Student: The binder covers a mostly helical face of a Sphingobacteriaceae HEAT repeat protein, where acidic side chains surround aromatic and aliphatic ones.

The target is: MDQTELIKQISATMGKVKVLALTKILEEANFNLPDLIAVTFNNDKDIAFRASWLLENLFLQQPDKYVDQLGLLLTSIPKVKYPGPQRHYAKILMHLTASSAPAAIKQEVAQFDMEPVIEQLFDWMIDPKVKIAVKVFAAEALFNLSGRYPWLKEELVQQLHFLMRNGSAAIQVAGKRLLKQIARPNA

The starting minibinder is: MSSSSDDASYDRYLAWHLERLEEIRREYRERMAASGGSSSDDSEALRRLREQYRQLYEQYRARLAARAQ

In silico complex, binder last:
Amino acid sequence: MDQTELIKQISATMGKVKVLALTKILEEANFNLPDLIAVTFNNDKDIAFRASWLLENLFLQQPDKYVDQLGLLLTSIPKVKYPGPQRHYAKILMHLTASSAPAAIKQEVAQFDMEPVIEQLFDWMIDPKVKIAVKVFAAEALFNLSGRYPWLKEELVQQLHFLMRNGSAAIQVAGKRLLKQIARPNA
Amino acid sequence: MSSSSDDASYDRYLAWHLERLEEIRREYRERMAASGGSSSDDSEALRRLREQYRQLYEQYRARLAARAQ
């Protein structure tokens, strides 16, 4: 399956069952991950969204298989603009920066210059057009990175407080949970 | 304290953040002008963005002044 055939397969509406079925097909065919990443930047927002949903499933099910493509993924994150891909890329990054991530992934992230990624994560937090779920994933990823960039933890706390001022009930619940997580003695 | 690399990283972040807040405010003003007026939600959003900018700007200027010492 090439990139053109993938775009054809995801041109129609997809639910979770079809996403899982296509993810299995892509995995079994050893689909070129750079080509999938390229489709997440398609001008058609629905195609970009569905490709990013497949990317999330494909990468997170077997991160060790795709560790050689992690650099491309990380350099792609600052370019993500559409709401669908924002959510999926933010969730991927939250998992890949977690302490529970596979050792090979953690080693590659530790060697990568994460400043452009950190900038994009904060951009998602401050942009009013970005949905709350994306902001929560971004904040968790920033916290995961805070051991490496000493200024991150205090800045994240400040940005969470800004976000919560006159924020919705959903923003308040998420922000309080994250502030408690950040305040833990062993955090 | 933090290394000079960490100080430079945070200064780049602050400079970026200030520019981004100005861009967001500009986008809000353009959107409000195109819609023929402001809503209370948009006016409150602009007020919050201005306050955030002011606090961050004071922080950035204090850091630049401290480095000039």

How should I read the comparisons?

Tutor: Every structure and binding effect here is computed, not measured. Each mutant is compared with the parent, the best design so far.

Student: Say we engineer Y10G, Y13D and R48F into the binder. Both tyrosines lie against the target's W151 and hydrogen-bond to E155, Y13 also meets F122, and R48 grazes R165 and N166. Gain, loss, or no real change?

Tutor: A large predicted loss, with no reliable placement of the binder. Removing both rings probably uncovers W151, and aspartate may repel E155.

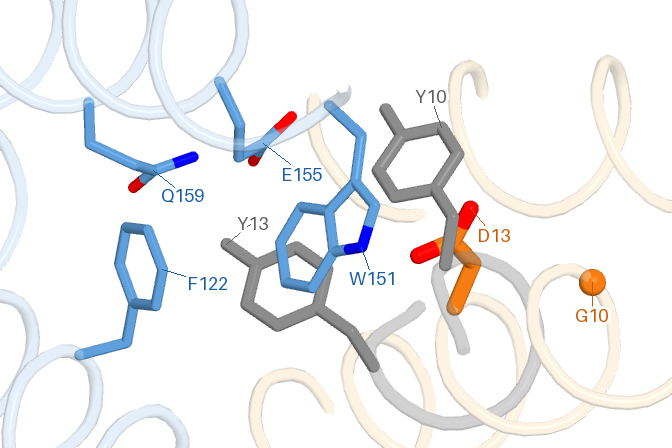
Binder mutations Y10G and Y13D, overlaid on the parent's pose near F122, W151 and E155, with old side chains gray, new ones orange and target residues blue. In every panel, a dashed line is a polar contact in that particular model; the discussion ignores those that don't recur across predictions.

Student: What's the likely effect of Y10Q, R48G and Q59K? Y10 sits on W151 and E155, R48 brushes R165 and N166, and Q59 skims Q158.

Tutor: Likely a large loss in binding, and the docking is uncertain. Glutamine can hydrogen-bond but lacks tyrosine's broad ring, which may be the trouble.

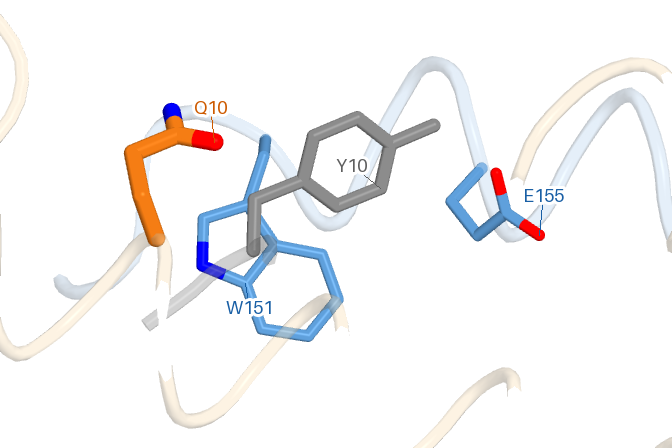
Y10Q overlaid on the parent's pose, beside the target's W151 and E155.

Student: Would I regret ordering D6A, Y10R and Y13A? D6 rests on the target's P150, and the tyrosines cover W151 and E155.

Tutor: Probably; predicted binding gets much worse, with no dependable pose. Arginine could pair with E155, but that seems a poor trade for the rings.

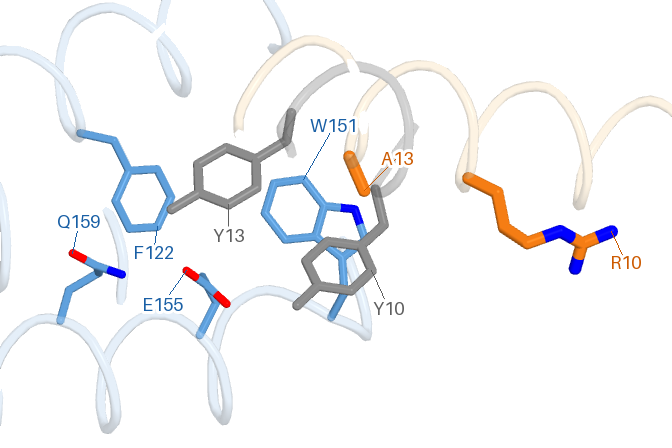
Y10R and Y13A overlaid on the parent's pose, near the target's F122, W151 and E155.

Student: Suppose we make Y10K, R20E and E27L. Y10 meets W151 and E155, R20 lies along I126 and forms salt bridges with D123 and D127, and E27 pairs with K129. Gain, loss or neither?

Tutor: A large computed loss, without a trustworthy complex. R20E would put negative charge beside aspartates, though losing Y10 or the K129 pairing could matter as much.

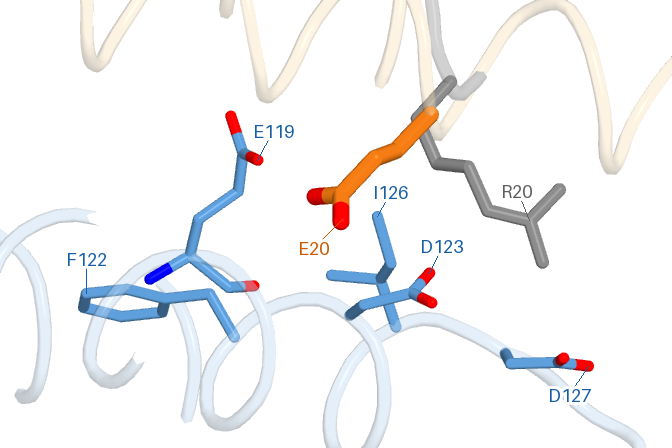
R20E overlaid on the parent's pose, near the target's D123, I126 and D127.

Student: What should I expect from D6N and R48G? D6 touches P150, and R48 just reaches R165 and N166.

Tutor: Likely no real change, so the parent stays. N6 keeps P150, while G48 grazes P128 and K129 in a shifted pose. The binder's Q52 gains a hydrogen bond to K129, but Y10 loses its bond to E155, and H17 and R20 leave I126. These changes may roughly cancel.

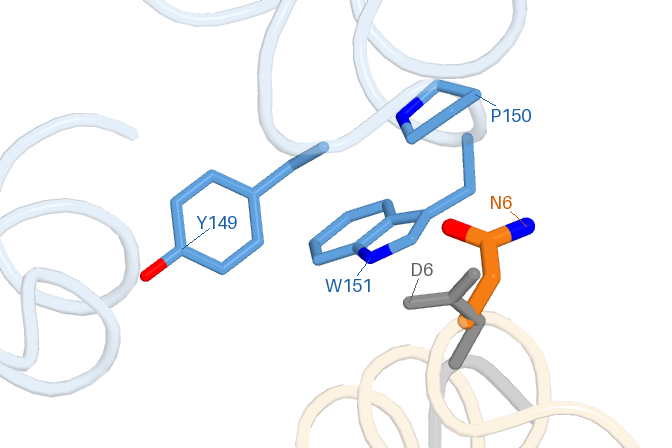
D6N beside the target's Y149, P150 and W151.

Student: Are R12N, H17P and L56Y a purchase I'd regret? R12 forms a salt bridge with the target's E115, H17 leans on I126, and L56 brushes E155.

Tutor: Probably; modelled binding falls sharply, and no clear pose emerges. Proline could disrupt the first helix, and asparagine gives up the charge facing E115.

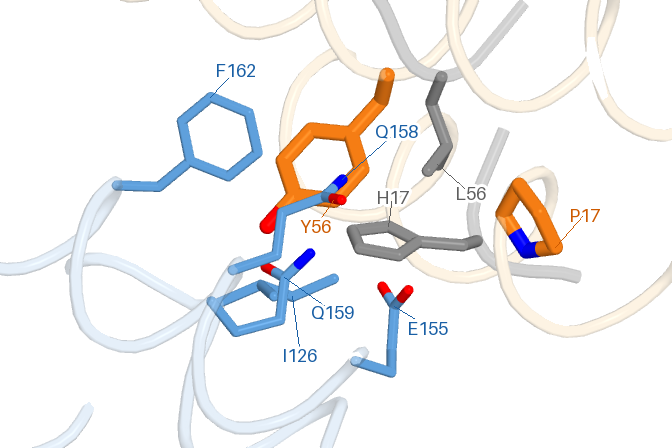
H17P and L56Y overlaid on the parent's pose, near the target's I126, E155 and F162.

Student: Say we introduce E27N, Q52S and Q55D. E27 pairs with K129, Q52 hydrogen-bonds to Q159 and lies against F162, and Q55 skims R165. Which way does binding go?

Tutor: A predicted loss. S52 keeps F162 but bonds to N166 instead, while N27 and D55 make no lasting contact. New contacts elsewhere apparently don't repay the missing links to K129 and Q159.

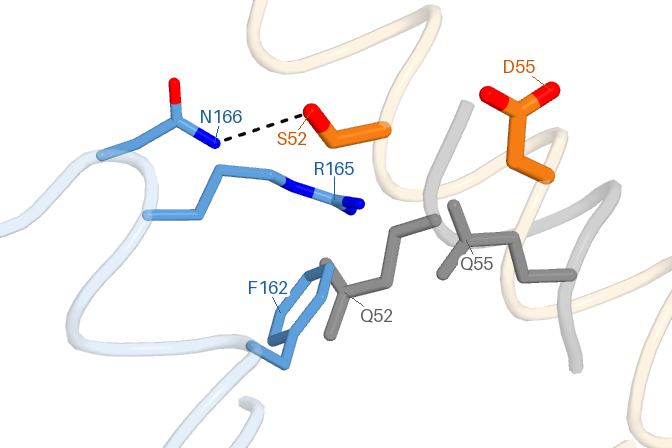
Q52S and Q55D near the target's F162, R165 and N166, with the parent overlaid on the new pose.

Student: What's the likely effect of Y13R, R48L and Q55V? Y13 contacts F122, W151 and E155; R48 and Q55 lightly touch the target around R165.

Tutor: Likely a large loss, with the binder's position unresolved. I suspect Y13R most, since a flexible, charged chain is a poor substitute for a ring among aromatics.

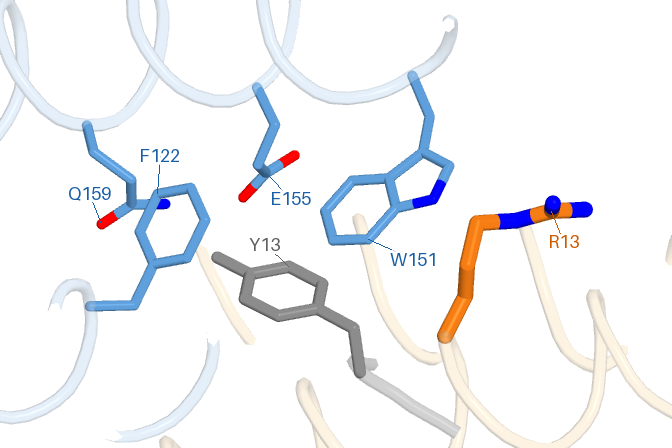
Y13R overlaid on the parent's pose, near the target's F122, W151 and E155.

Student: Would I regret Y13I with W16D? Y13 nestles against F122, W151 and E155, and W16 spans E119, F122 and D123.

Tutor: Probably; predicted binding is far worse, and no convincing pose appears. Both rings covering F122 go, and aspartate would face acidic neighbors.

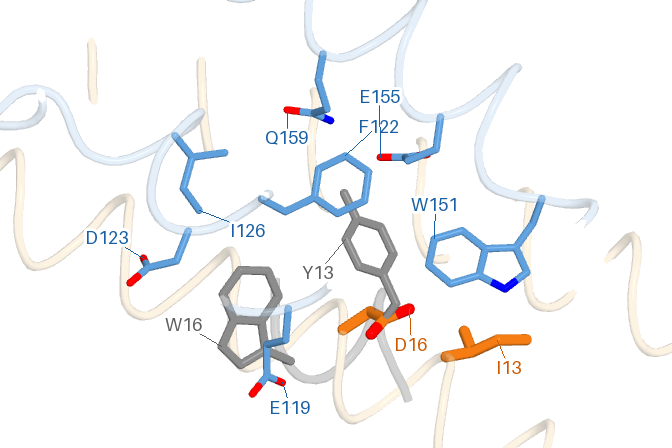
Y13I and W16D overlaid on the parent's pose, near the target's E119, F122, D123 and W151.

Student: Suppose we build in Y10F and E27R. Y10 lies on W151 and bonds to E155, and E27 pairs with K129. Gain, loss or no change?

Tutor: A large predicted loss. F10 keeps W151 but loses E155, R27 pairs with D127 instead, and the binder's Q52 loses its bond to Q159. Tyrosine's hydroxyl may matter as well as its ring, though the charge reversal could be responsible too.

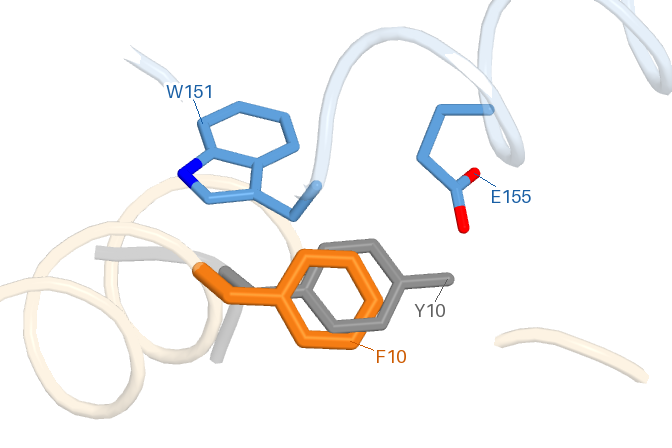
Y10F beside the target's W151 and E155.

Student: What are H17L and Q55Y likely to do? H17 rests on I126, and Q55 grazes R165.

Tutor: Likely a large loss in binding. Y55 lies against Q158 and F162 and bonds to Q158's backbone, but L17 has no stable partner. The pose shifts, breaking the binder's R20 salt bridge to D127 and E27's to K129, which plausibly outweighs the new contacts.

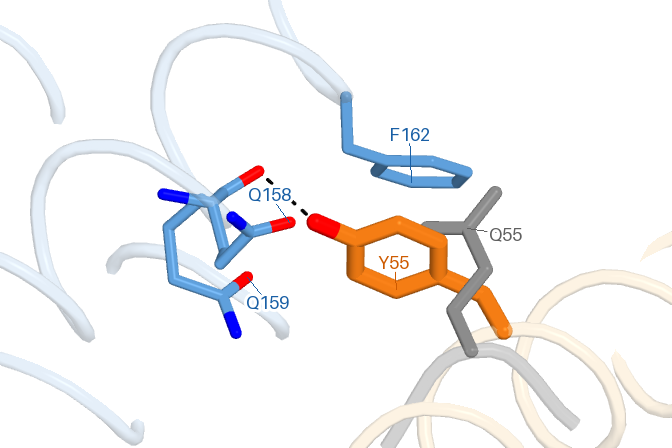
Q55Y near the target's Q158, Q159 and F162, with the parent overlaid on the new pose.

Student: Would I regret ordering A45I, E51F and Q59K, all in the second helix? A45 has no regular contact, E51 brushes R165, and Q59 skims Q158.

Tutor: No, predicted binding improves, and this becomes the parent. I45 reaches P128, F51 meets F162, and K59 forms a salt bridge with E155 and a hydrogen bond to Q158. Added nonpolar contact and complementary charge could both help; no mutant separates them.

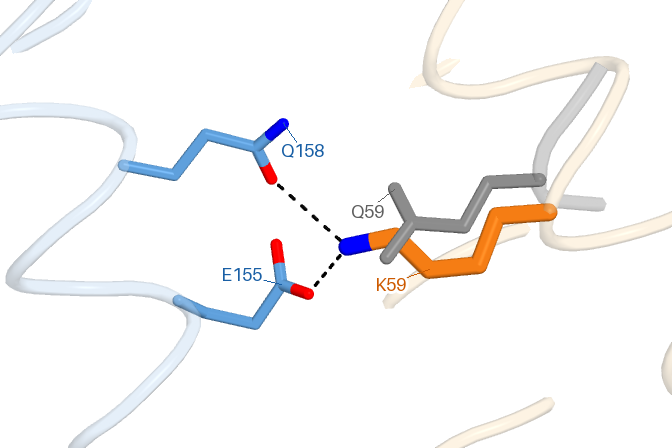
Q59K beside the target's E155 and Q158.

Student: Say we add I24V, L56Q and K59R. I24 touches I126 and P128, L56 grazes E155, and K59 engages E155 and Q158. Gain, loss or neither?

Tutor: A computed loss. The shorter V24 misses P128, and R59 keeps Q158 but drops the salt bridge, although Q56 bonds to E155. The bridges to the target's D127 and K129 also vanish, so weaker charge pairing may explain it.

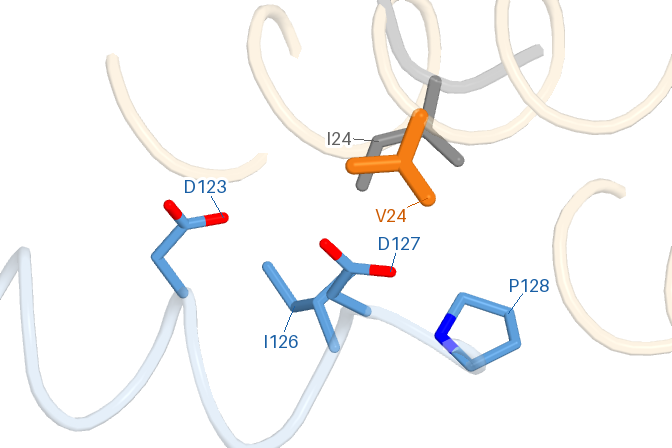
I24V near the target's I126, D127 and P128.

Student: What's the likely effect of S9E, E27K and L56E? S9 hydrogen-bonds to E115 and W151 and touches Y149, E27 pairs with K129, and L56 brushes E155.

Tutor: Likely a large loss, with no credible placement. Each mutation would bring like charges together, at the target's E115, K129 and E155 respectively.

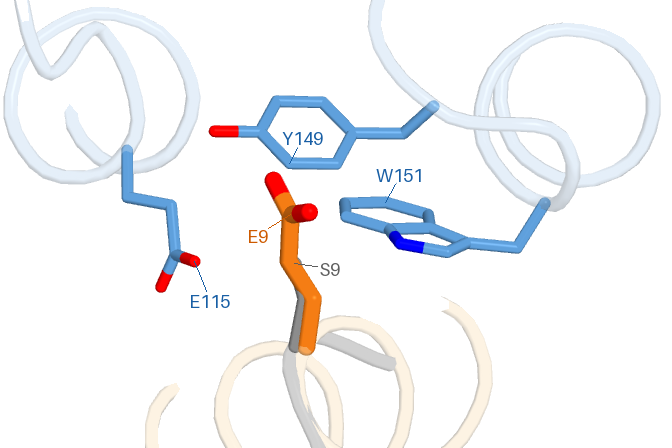
S9E overlaid on the parent's pose, near the target's E115, Y149 and W151.

Student: Is S5E with D6N something I'd regret? S5 has no consistent partner, and D6 sits on P150.

Tutor: No, modelled binding improves, and both carry into the new parent. N6 keeps P150 and bonds to W151's backbone, while the binder's M1 reaches Y149. Asparagine's amide can donate a hydrogen bond, unlike aspartate's carboxylate. Still, E5 makes no steady contact and D6N gave no gain alongside R48G, so the credit is uncertain.

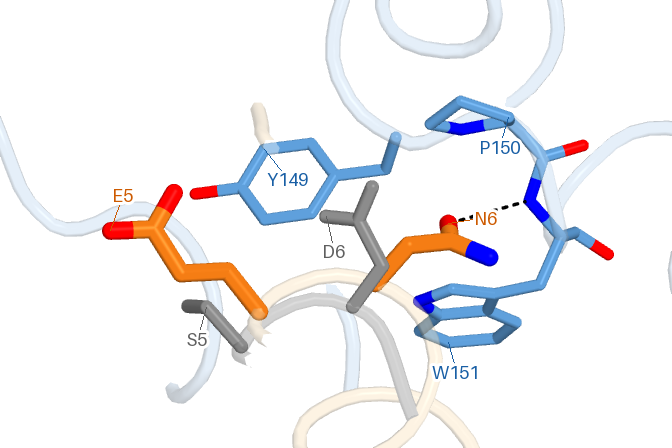
S5E and D6N near the target's Y149, P150 and W151.

Student: Suppose we make R20N, E44A and F51W. R20 lies along I126 and pairs with D123 and D127, E44 grazes N166, and F51 now just skims R165. Gain, loss or no change?

Tutor: A large predicted loss, leaving the pose in doubt. Short, neutral asparagine cannot replace arginine's salt bridges, which seems the likeliest cause.

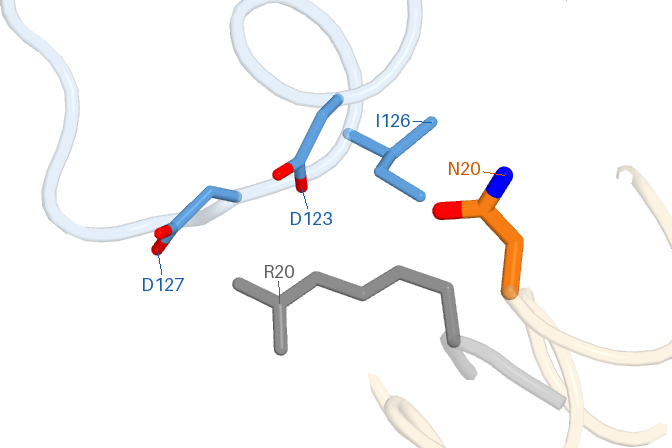
R20N overlaid on the parent's pose, near the target's D123, I126 and D127.

Student: Which design is best overall?

Tutor: The one carrying S5E, D6N, A45I, E51F and Q59K. It is predicted to bind far better than the start, with a confidently modelled interface.

Its sequence is: MSSSENDASYDRYLAWHLERLEEIRREYRERMAASGGSSSDDSEILRRLRFQYRQLYEKYRARLAARAQ

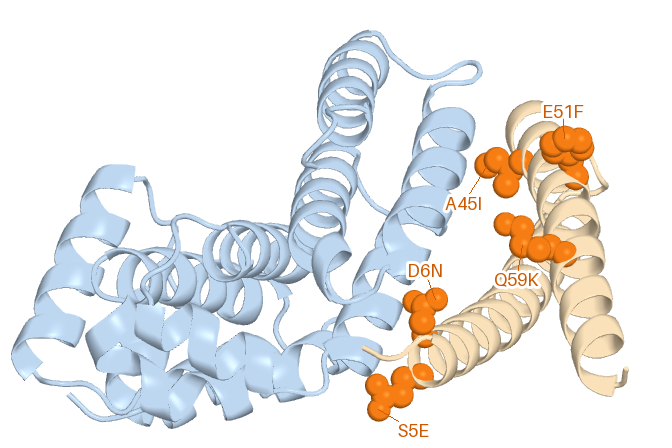
The final complex, with the target pale blue, the binder pale orange and side chains that differ from the start as orange spheres.

Student: So what does this target want from a binder?

Tutor: The predictions favor an aromatic first helix, with Y10, Y13 and W16 covering the target's W151 and F122, and Y10's hydroxyl reaching E155. They favor positive R12, R20 and K59 opposite E115, D123, D127 and E155, and negative E27 opposite K129. Small, polar S9 and the amides N6 and Q52 supply hydrogen bonds, while H17, I24, Y28 and I45 cover the target's I126 and P128.

They disfavor stripping those rings, placing like charges together, putting proline mid-helix, or buying a new contact at the cost of established salt bridges. Since the mutations come in groups, each single-position preference remains an inference.